A two-helix minibinder against a Pseudomonadota ATP/GTP-binding protein

The starting design is a 63-residue minibinder that lays two helices across a surface made mostly of loops. Its target is an ATP/GTP-binding protein from Pseudomonadota, or possibly one domain of it. All structures and binding outcomes here are computed predictions, and none has been measured in an experiment.

Target sequence: MKQTFKVLVAIFALTVAAQTFADKLVWSVSGLKMPESVEYDKVNDRYYVSNLNGGVKLKDGNGSIGLIDGSGKLLDVDWVKGLHSPKGLALHNNKLYVADVKQLVVINVNSGKIIARYMAEESEVLNGIAVNKNGTVFVSDWLENRIYKLEEGELKLWLETAKLNSPNGLWVDTKHLYVASWGAGLNDDFSTATSGNIKKISLKTKTITTLPQGKHWFNMDGIFPYSTGKWLVSDYIKGEVFVLNAYGKVEKSLKLKKGAADFYYIDNKKLLIVPLMEDNQVVAYTLD

Starting binder sequence: SEAFRNYLRWLMKPVQYVMARTRERMKRNAGSDTEQQKEDKWSLARLQRIMRFLKKELEEAEQ

Modelled complex:
Amino acid sequence: MKQTFKVLVAIFALTVAAQTFADKLVWSVSGLKMPESVEYDKVNDRYYVSNLNGGVKLKDGNGSIGLIDGSGKLLDVDWVKGLHSPKGLALHNNKLYVADVKQLVVINVNSGKIIARYMAEESEVLNGIAVNKNGTVFVSDWLENRIYKLEEGELKLWLETAKLNSPNGLWVDTKHLYVASWGAGLNDDFSTATSGNIKKISLKTKTITTLPQGKHWFNMDGIFPYSTGKWLVSDYIKGEVFVLNAYGKVEKSLKLKKGAADFYYIDNKKLLIVPLMEDNQVVAYTLD
Amino acid sequence: SEAFRNYLRWLMKPVQYVMARTRERMKRNAGSDTEQQKEDKWSLARLQRIMRFLKKELEEAEQ
């Protein structure tokens, strides 16, 4: 009787100890049009999605912003029209900032109307956007190795340097801009290519430092804080989202599909929302 | 999809433009060993790798 009880308790304890929490799909939305970026509106409990669309001509105004409700239901695939190839999104108060080729577009999310357009005539492809709590807006140009800042109604060149190494996704607080570097692309024969990594840039001095990184090779796209000293980053080519610790090592990853792009993370729900550009989908996963 | 192929073709154009502009700057600065020349060599190598990636993606998407 005691021997049988010990075996039962050990089996139960092993079962409980072997139950590691696994990431879980919460919802999936199809019918998007090459979605590149997702932004959460906590006030209205809904998601904005940039649809590149890619139609017959990319500058035909065929791009749009899609609308997904808080439960993961597609409300309107083309909620806001009149964009070309929208990528990065950032929300501050009721203003949705959209990187759209050579322009920064501002949408009032309550009216669904475009209320401003700022041209960066010298840009080629505006990509990532970040806005901090003070309303300071930064936009990356992936190809030109540039960061623009919105100042006094004008999108101004803020920083241009090869040290950015293909700046993609952005995140910003009151003191620093964090840049997910895409790197030098695929290296099929040479050791001279550089991996993507996280750049930390002082808003005051523009001093650039590279955060610690392990030996993992990245083509980084999205970036989001996970906890003190830890980061979420996506890799478009690998189709993964990684948790990086303070030493830049991969603690955990979520394998999705190639095309995992500029995601959003809701910390109090442990909810990761990822656009899958090549699959015309947006997916939501809980992280353990 | 045709939309994704069109996006890749479109993206190659600004890459080619930035590469050409970088090559012209390197030609104007030929014979100097400046920080700008070093950055231009790195930038051109980066852009060439990006172009190779886009061509590979387009070839795969055309299958």

On the binder's first helix, Phe4 and Tyr7 sit against target Met34 and Met277, while Pro14 meets target Glu124, Val125 and Leu143. On its second helix, Arg46 and Ile50 face target Trp142 and Leu143, and Glu57 and Glu60 pair with target Lys258. This design is our first running best, and every edit is to the binder.

1. Problem: Does Val18Ile impair predicted binding to the target? Solution: No, it improves it. Val18, on the first helix, only grazes target Glu124, Leu143 and Glu144, whereas isoleucine rests firmly against them. Its extra carbon probably closes a small gap. This mutant becomes the running best.

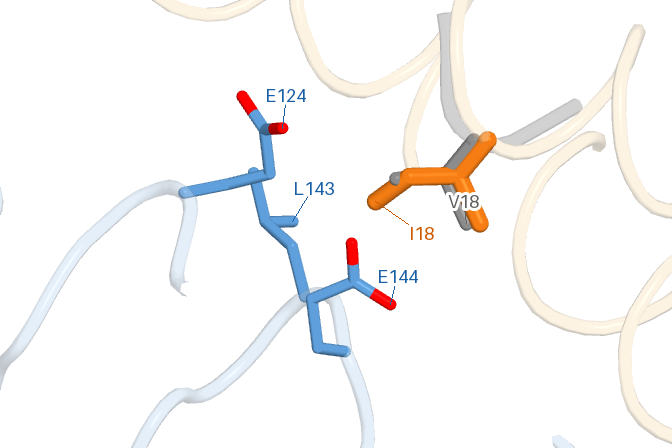
Val18Ile beside target Glu124, Leu143 and Glu144, with the old side chain gray, the new one orange and the target's residues blue. Dashes in these pictures mark polar contacts in a single prediction; only those that persist from model to model count as bonds in the text.

2. Problem: If you try Ala3Asp, Tyr7Asn and Leu47Met together, what do you anticipate? Solution: A steep decline in predicted binding. In the running best, Ala3 rests on target Gly54, and Leu47 brushes target Leu143. Binder Tyr7 lies among target Met34, Leu52 and Met277 and hydrogen-bonds to target Lys87. The mutant cannot be placed reliably, so its contacts are unknown. Losing the tyrosine ring is a plausible cause, but the edits are not separated here. None is kept.

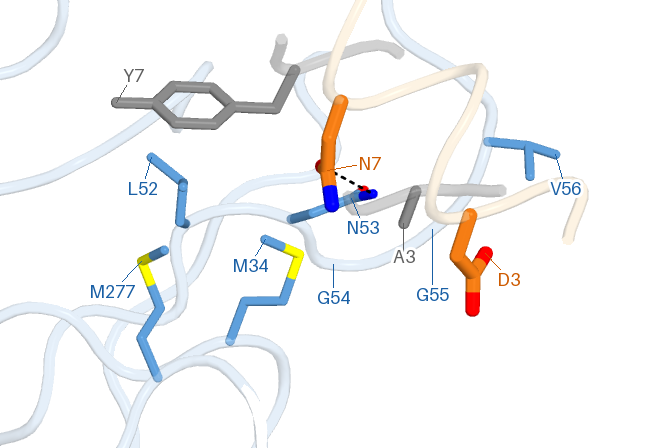
Tyr7Asn and Ala3Asp near target Met34, Leu52, Gly54 and Met277.

3. Problem: With Pro14Ala, Ile18Arg and Ile50Val, does the binder become less sticky toward the target? Solution: Yes, it is predicted to be far less sticky. Pro14, Ile18 and Ile50 all touch target Leu143 in the running best, and the mutant has no dependable placement. Shrinking two side chains and charging the third may strip the nonpolar cover from that leucine, though we cannot apportion blame. The running best stands.

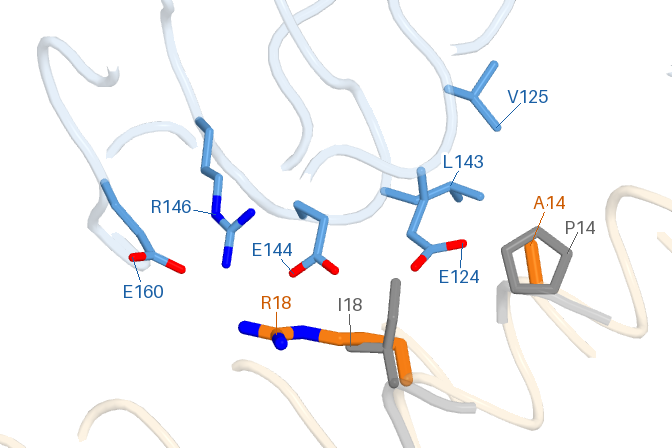
Ile18Arg and Pro14Ala, overlaid on the earlier design's pose, near target Glu124, Val125, Leu143 and Glu144.

4. Problem: Assume Arg46Asn is introduced. Is binding predicted to drop? Solution: Yes, sharply. From the second helix, Arg46 hydrogen-bonds to target Ser166 and to the backbone of target Trp142 and Leu143. Asparagine still touches target Ala184 and finds the backbone of target Gly185, but gives up the original hydrogen bonds. It is probably too short to reach those partners. Arginine stays.

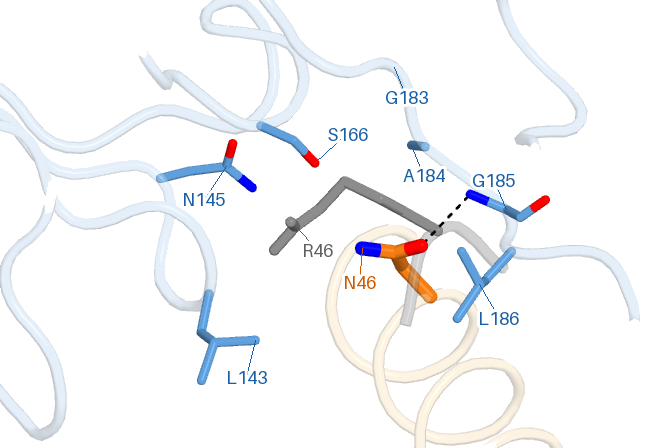
Arg46Asn among target Leu143, Ser166, Ala184 and Gly185.

5. Problem: Does Ala45Leu give better affinity than the running best has? Solution: No, predicted affinity is about equal. Ala45, on the second helix, touches target Leu186, while the larger leucine makes no lasting contact. Added nonpolar bulk seems to earn nothing unless it settles against the target. The edit is not carried forward.

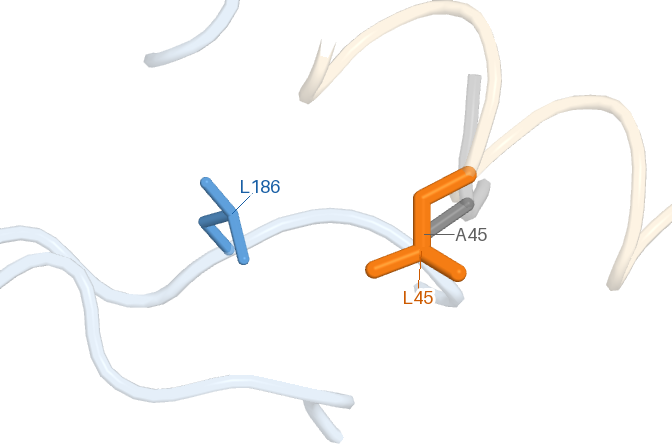
Ala45Leu near target Leu186.

6. Problem: Evaluate Tyr7Phe with Trp42His and Ala45Trp: better binder, worse binder, or equivalent? Solution: A much worse binder in the prediction, with no trustworthy bound arrangement. Phenylalanine lacks the hydroxyl that Tyr7 can offer target Lys87. Histidine shrinks the ring lying against target Ala162, Leu186 and Phe190, and tryptophan at position 45 may crowd that same leucine. Any of these could contribute, so we cannot conclude that the hydroxyl is essential. All three edits are dropped.

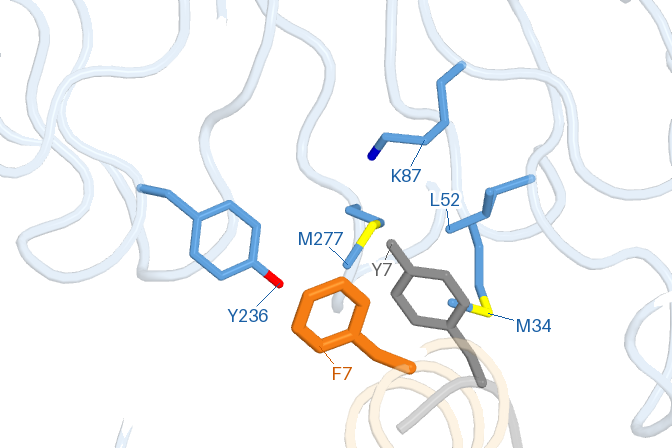
Tyr7Phe among target Met34, Leu52, Lys87 and Met277.

7. Problem: Does Tyr7Glu impair binding? Solution: Yes, predicted binding is severely impaired, and the binder no longer docks convincingly. Here position 7 changes alone. Glutamate might look like a partner for target Lys87, but the site is also lined by target Met34, Leu52 and Met277. These greasy side chains likely suit an aromatic ring far better than a charge that must shed water. Tyrosine stays.

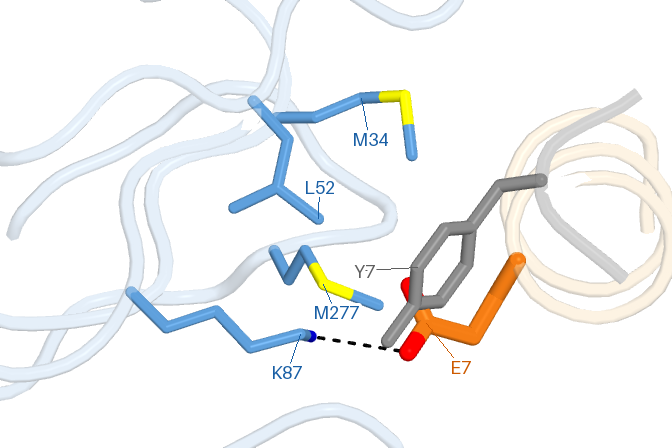
Tyr7Glu among target Met34, Leu52, Lys87 and Met277.

8. Problem: If you try Ile50Leu, what outcome do you expect? Solution: A large decline in computed binding. Ile50, on the second helix, fits against target Trp142, Leu143 and Trp182, and leucine keeps only Trp142. Binder Arg46 also loses its hydrogen bond to that residue's backbone. Since the two side chains are the same size, the position of the branch appears to matter, both locally and for a neighbor. The edit is set aside.

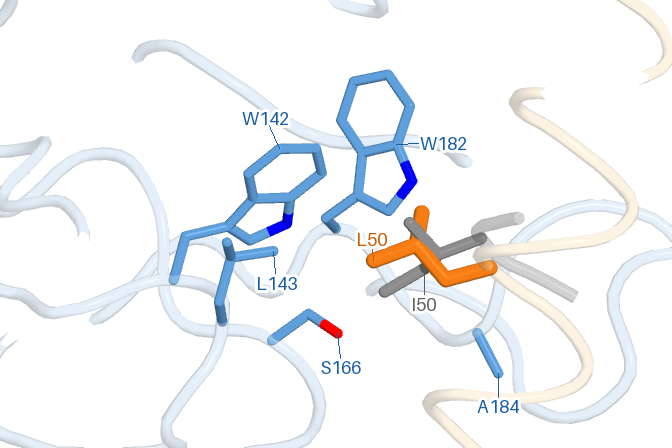
Ile50Leu beside target Trp142, Leu143 and Trp182.

9. Problem: Can you tell whether Asn6Trp makes the binder less sticky? Solution: It is predicted to be much less sticky. Asn6, on the first helix, just skims target Gly55 and Val56. The mutant yields no reliable complex, so contacts cannot settle the cause, but a bulky ring may not fit beside this loop. Asparagine remains.

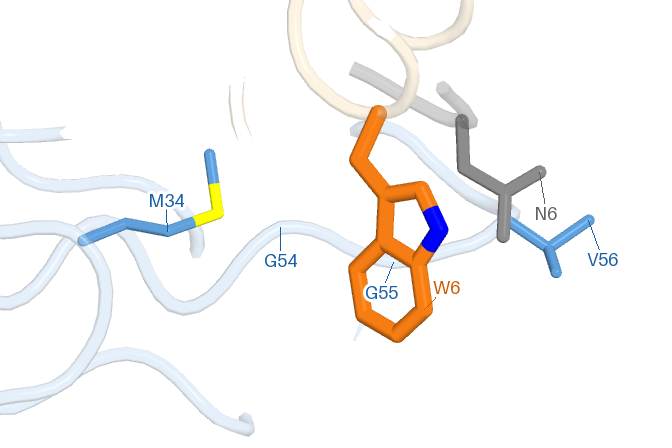
Asn6Trp near target Met34, Gly54, Gly55 and Val56.

10. Problem: Suppose Arg46Trp is introduced. Is binding predicted to drop? Solution: Yes, by a wide margin, and no credible placement emerges. Tryptophan is large, but its rigid ring probably cannot reproduce arginine's hydrogen bonds to target Ser166 and the nearby backbone. Size alone seems no substitute, and the running best is unchanged.

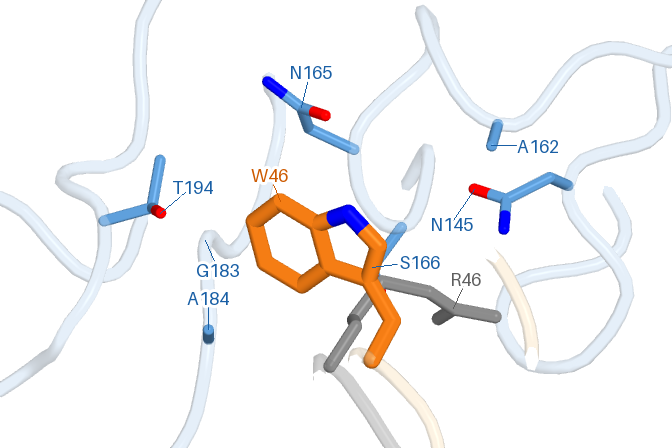
Arg46Trp among target Asn145, Asn165, Ser166 and Ala184.

11. Problem: Do Leu11Trp, Glu39Trp and Ile50Phe give better affinity than the running best has? Solution: No, predicted affinity is poorer. Trp11 adds target Val125 and Leu143 to the old contact with Trp142, and Trp39 adds target Asn145 and Thr161. Phe50 trades target Trp182 for Leu186 and Phe190. But the binder shifts: its Phe4 leaves target Met277, and its Tyr7 stops packing against target Lys87. Together the larger rings may win local contact at the expense of overall fit. None is retained.

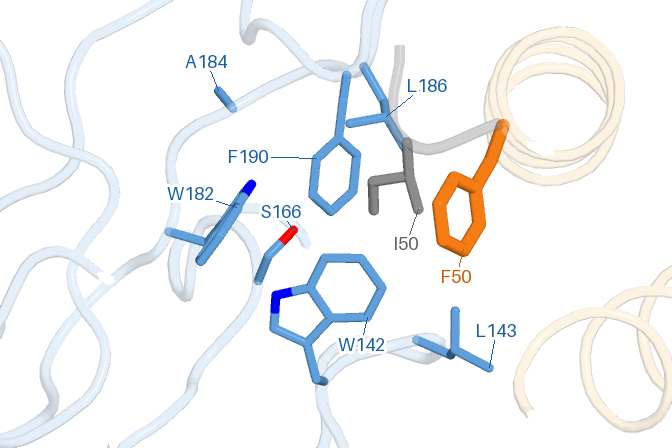
Ile50Phe among target Trp142, Leu143, Trp182, Leu186 and Phe190.

12. Problem: Evaluate Pro14Ile: better binder, worse binder, or equivalent? Solution: A better binder, as modelled. In the running best, proline touches target Glu124 and Leu143, whereas isoleucine touches target Glu124 and Val125. The gain may come from a better nonpolar fit, or from restoring a backbone hydrogen bond that proline denies the first helix. The earlier Pro14Ala came with other edits and cannot decide between these. This mutant becomes the running best.

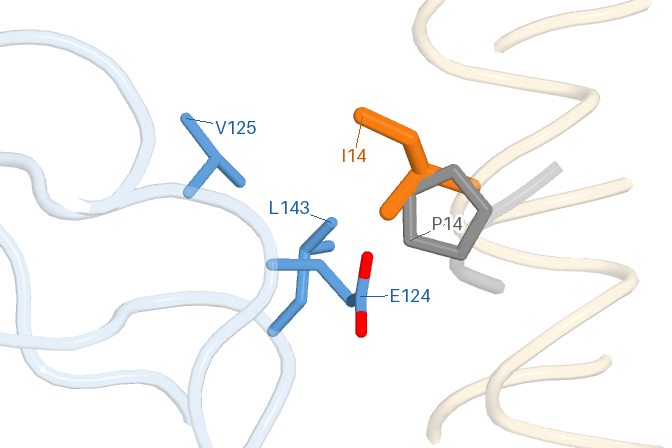
Pro14Ile beside target Glu124, Val125 and Leu143.

13. Problem: Does Trp42Ile impair binding? Solution: No, predicted binding is left essentially intact. Trp42, on the second helix, lies against target Ala162, Leu186 and Phe190, while isoleucine scarcely reaches Ala162. Elsewhere, binder Ala45 leaves target Leu186 and binder Asn6 settles on target Gly55. The tryptophan's contacts apparently contribute less than their extent suggests. With no clear gain, the running best stays.

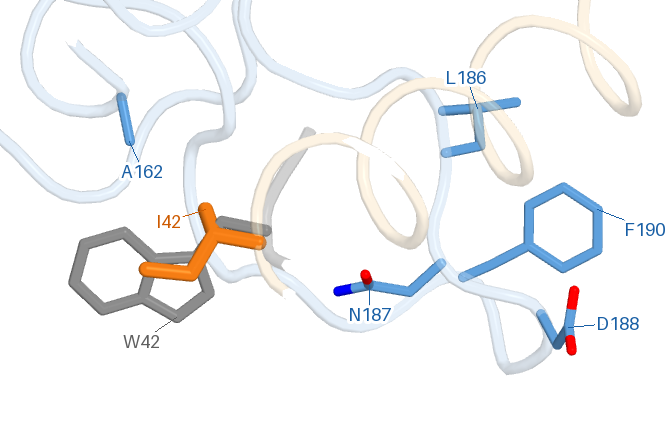
Trp42Ile near target Ala162, Leu186 and Phe190.

14. Problem: If you try Arg46Leu, what do you anticipate? Solution: A steep fall in predicted binding, with no dependable docked structure. Leucine suits a helix, but its side chain cannot hydrogen-bond to target Ser166 or the backbone of target Trp142 and Leu143. Taken with the asparagine and tryptophan mutants, this suggests that the site needs both flexible reach and hydrogen-bond donors. Arginine is retained.

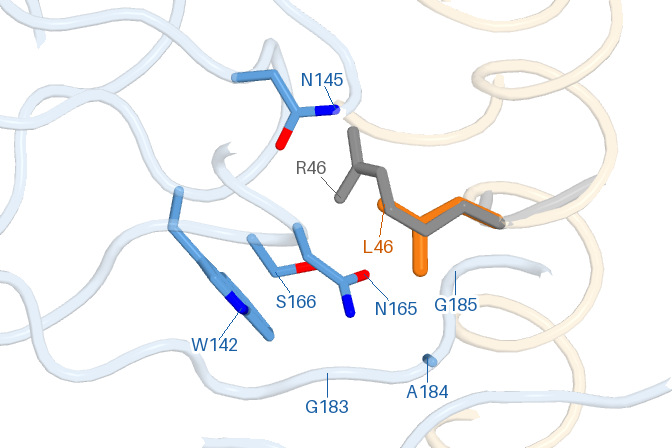
Arg46Leu, overlaid on the earlier design's pose, near target Trp142, Asn145, Ser166 and Ala184.

15. Problem: With Tyr17Arg, Trp42Ala and Ser43Asn, does the binder become less sticky? Solution: No, it is predicted to become stickier. Where Tyr17 leans on target Glu124, Arg17 forms a salt bridge, and binder Arg21 now pairs with that glutamate too. Ala42 gives up most of the tryptophan's contact, and Asn43 brushes target Asn145, where serine had no regular partner. Charge pairing is an attractive explanation, but no mutant isolates it. All three edits enter the running best.

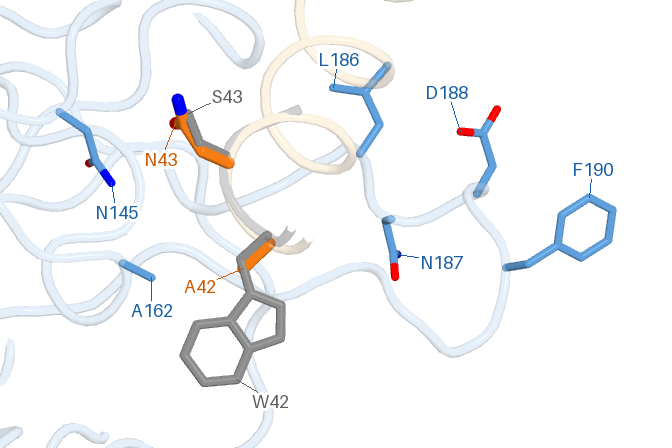
Trp42Ala and Ser43Asn near target Asn145, Ala162, Leu186 and Phe190.

16. Problem: Assume Trp10Ser, Arg21Glu and Arg46Gln are introduced. Is binding predicted to drop? Solution: Yes, it is. Trp10 covers target Ser85, Val101 and Val125, whereas serine touches target Leu58 and hydrogen-bonds to the backbone of target Val56. Glu21 replaces salt bridges to target Glu124 and Glu144 with a like charge near Glu124. Gln46 hydrogen-bonds to target Asn145 and Ser166 but lacks arginine's bonds to the target backbone. Each change could cost something, and their shares are unknown. None is kept.

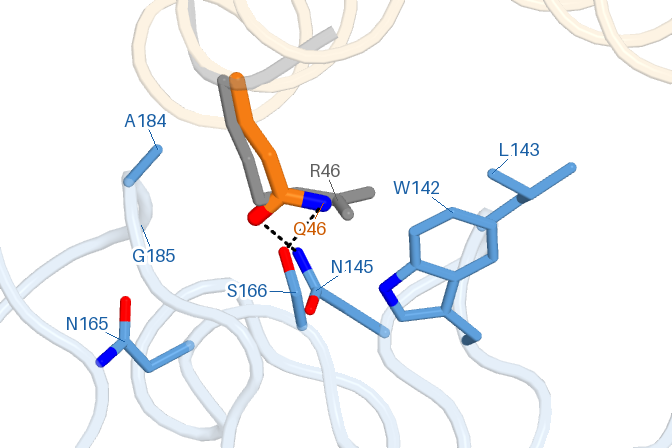
Arg46Gln among target Trp142, Leu143, Asn145 and Ser166.

The best design overall is mutant 15, which carries Pro14Ile, Tyr17Arg, Val18Ile, Trp42Ala and Ser43Asn. It is predicted to bind far better than the start, and its interface is modelled with confidence.

Final binder sequence: SEAFRNYLRWLMKIVQRIMARTRERMKRNAGSDTEQQKEDKANLARLQRIMRFLKKELEEAEQ

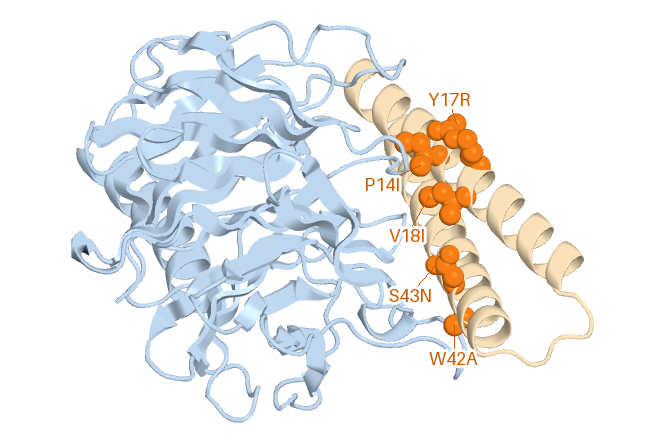
The whole final complex, with the target pale blue, the binder pale orange and the side chains that differ from the start as orange spheres.

So what does this target want from a binder? On the first helix, the predictions favor tyrosine at position 7, between the target's methionines and its Lys87, and isoleucines at 14 and 18, around target Val125 and Leu143. They also appear to favor arginines at 17 and 21, facing the acidic patch of target Glu124 and Glu144, although that evidence comes from combined edits. On the second helix, they favor arginine at 46, reaching the target backbone and Ser166, and isoleucine at 50, against target Trp142, Leu143 and Trp182. Binder Phe4, Trp10 and Phe53 supply further aromatic packing, though none is tested alone, while positions 42 and 45 tolerate some change.

The predictions argue against a negative charge at binder position 7, tryptophan at 6, a shorter or more hydrophobic side chain at 46, and even a change of branching at 50. They also caution against adding several large rings at once, since new contacts can come with a shift in how the whole binder sits.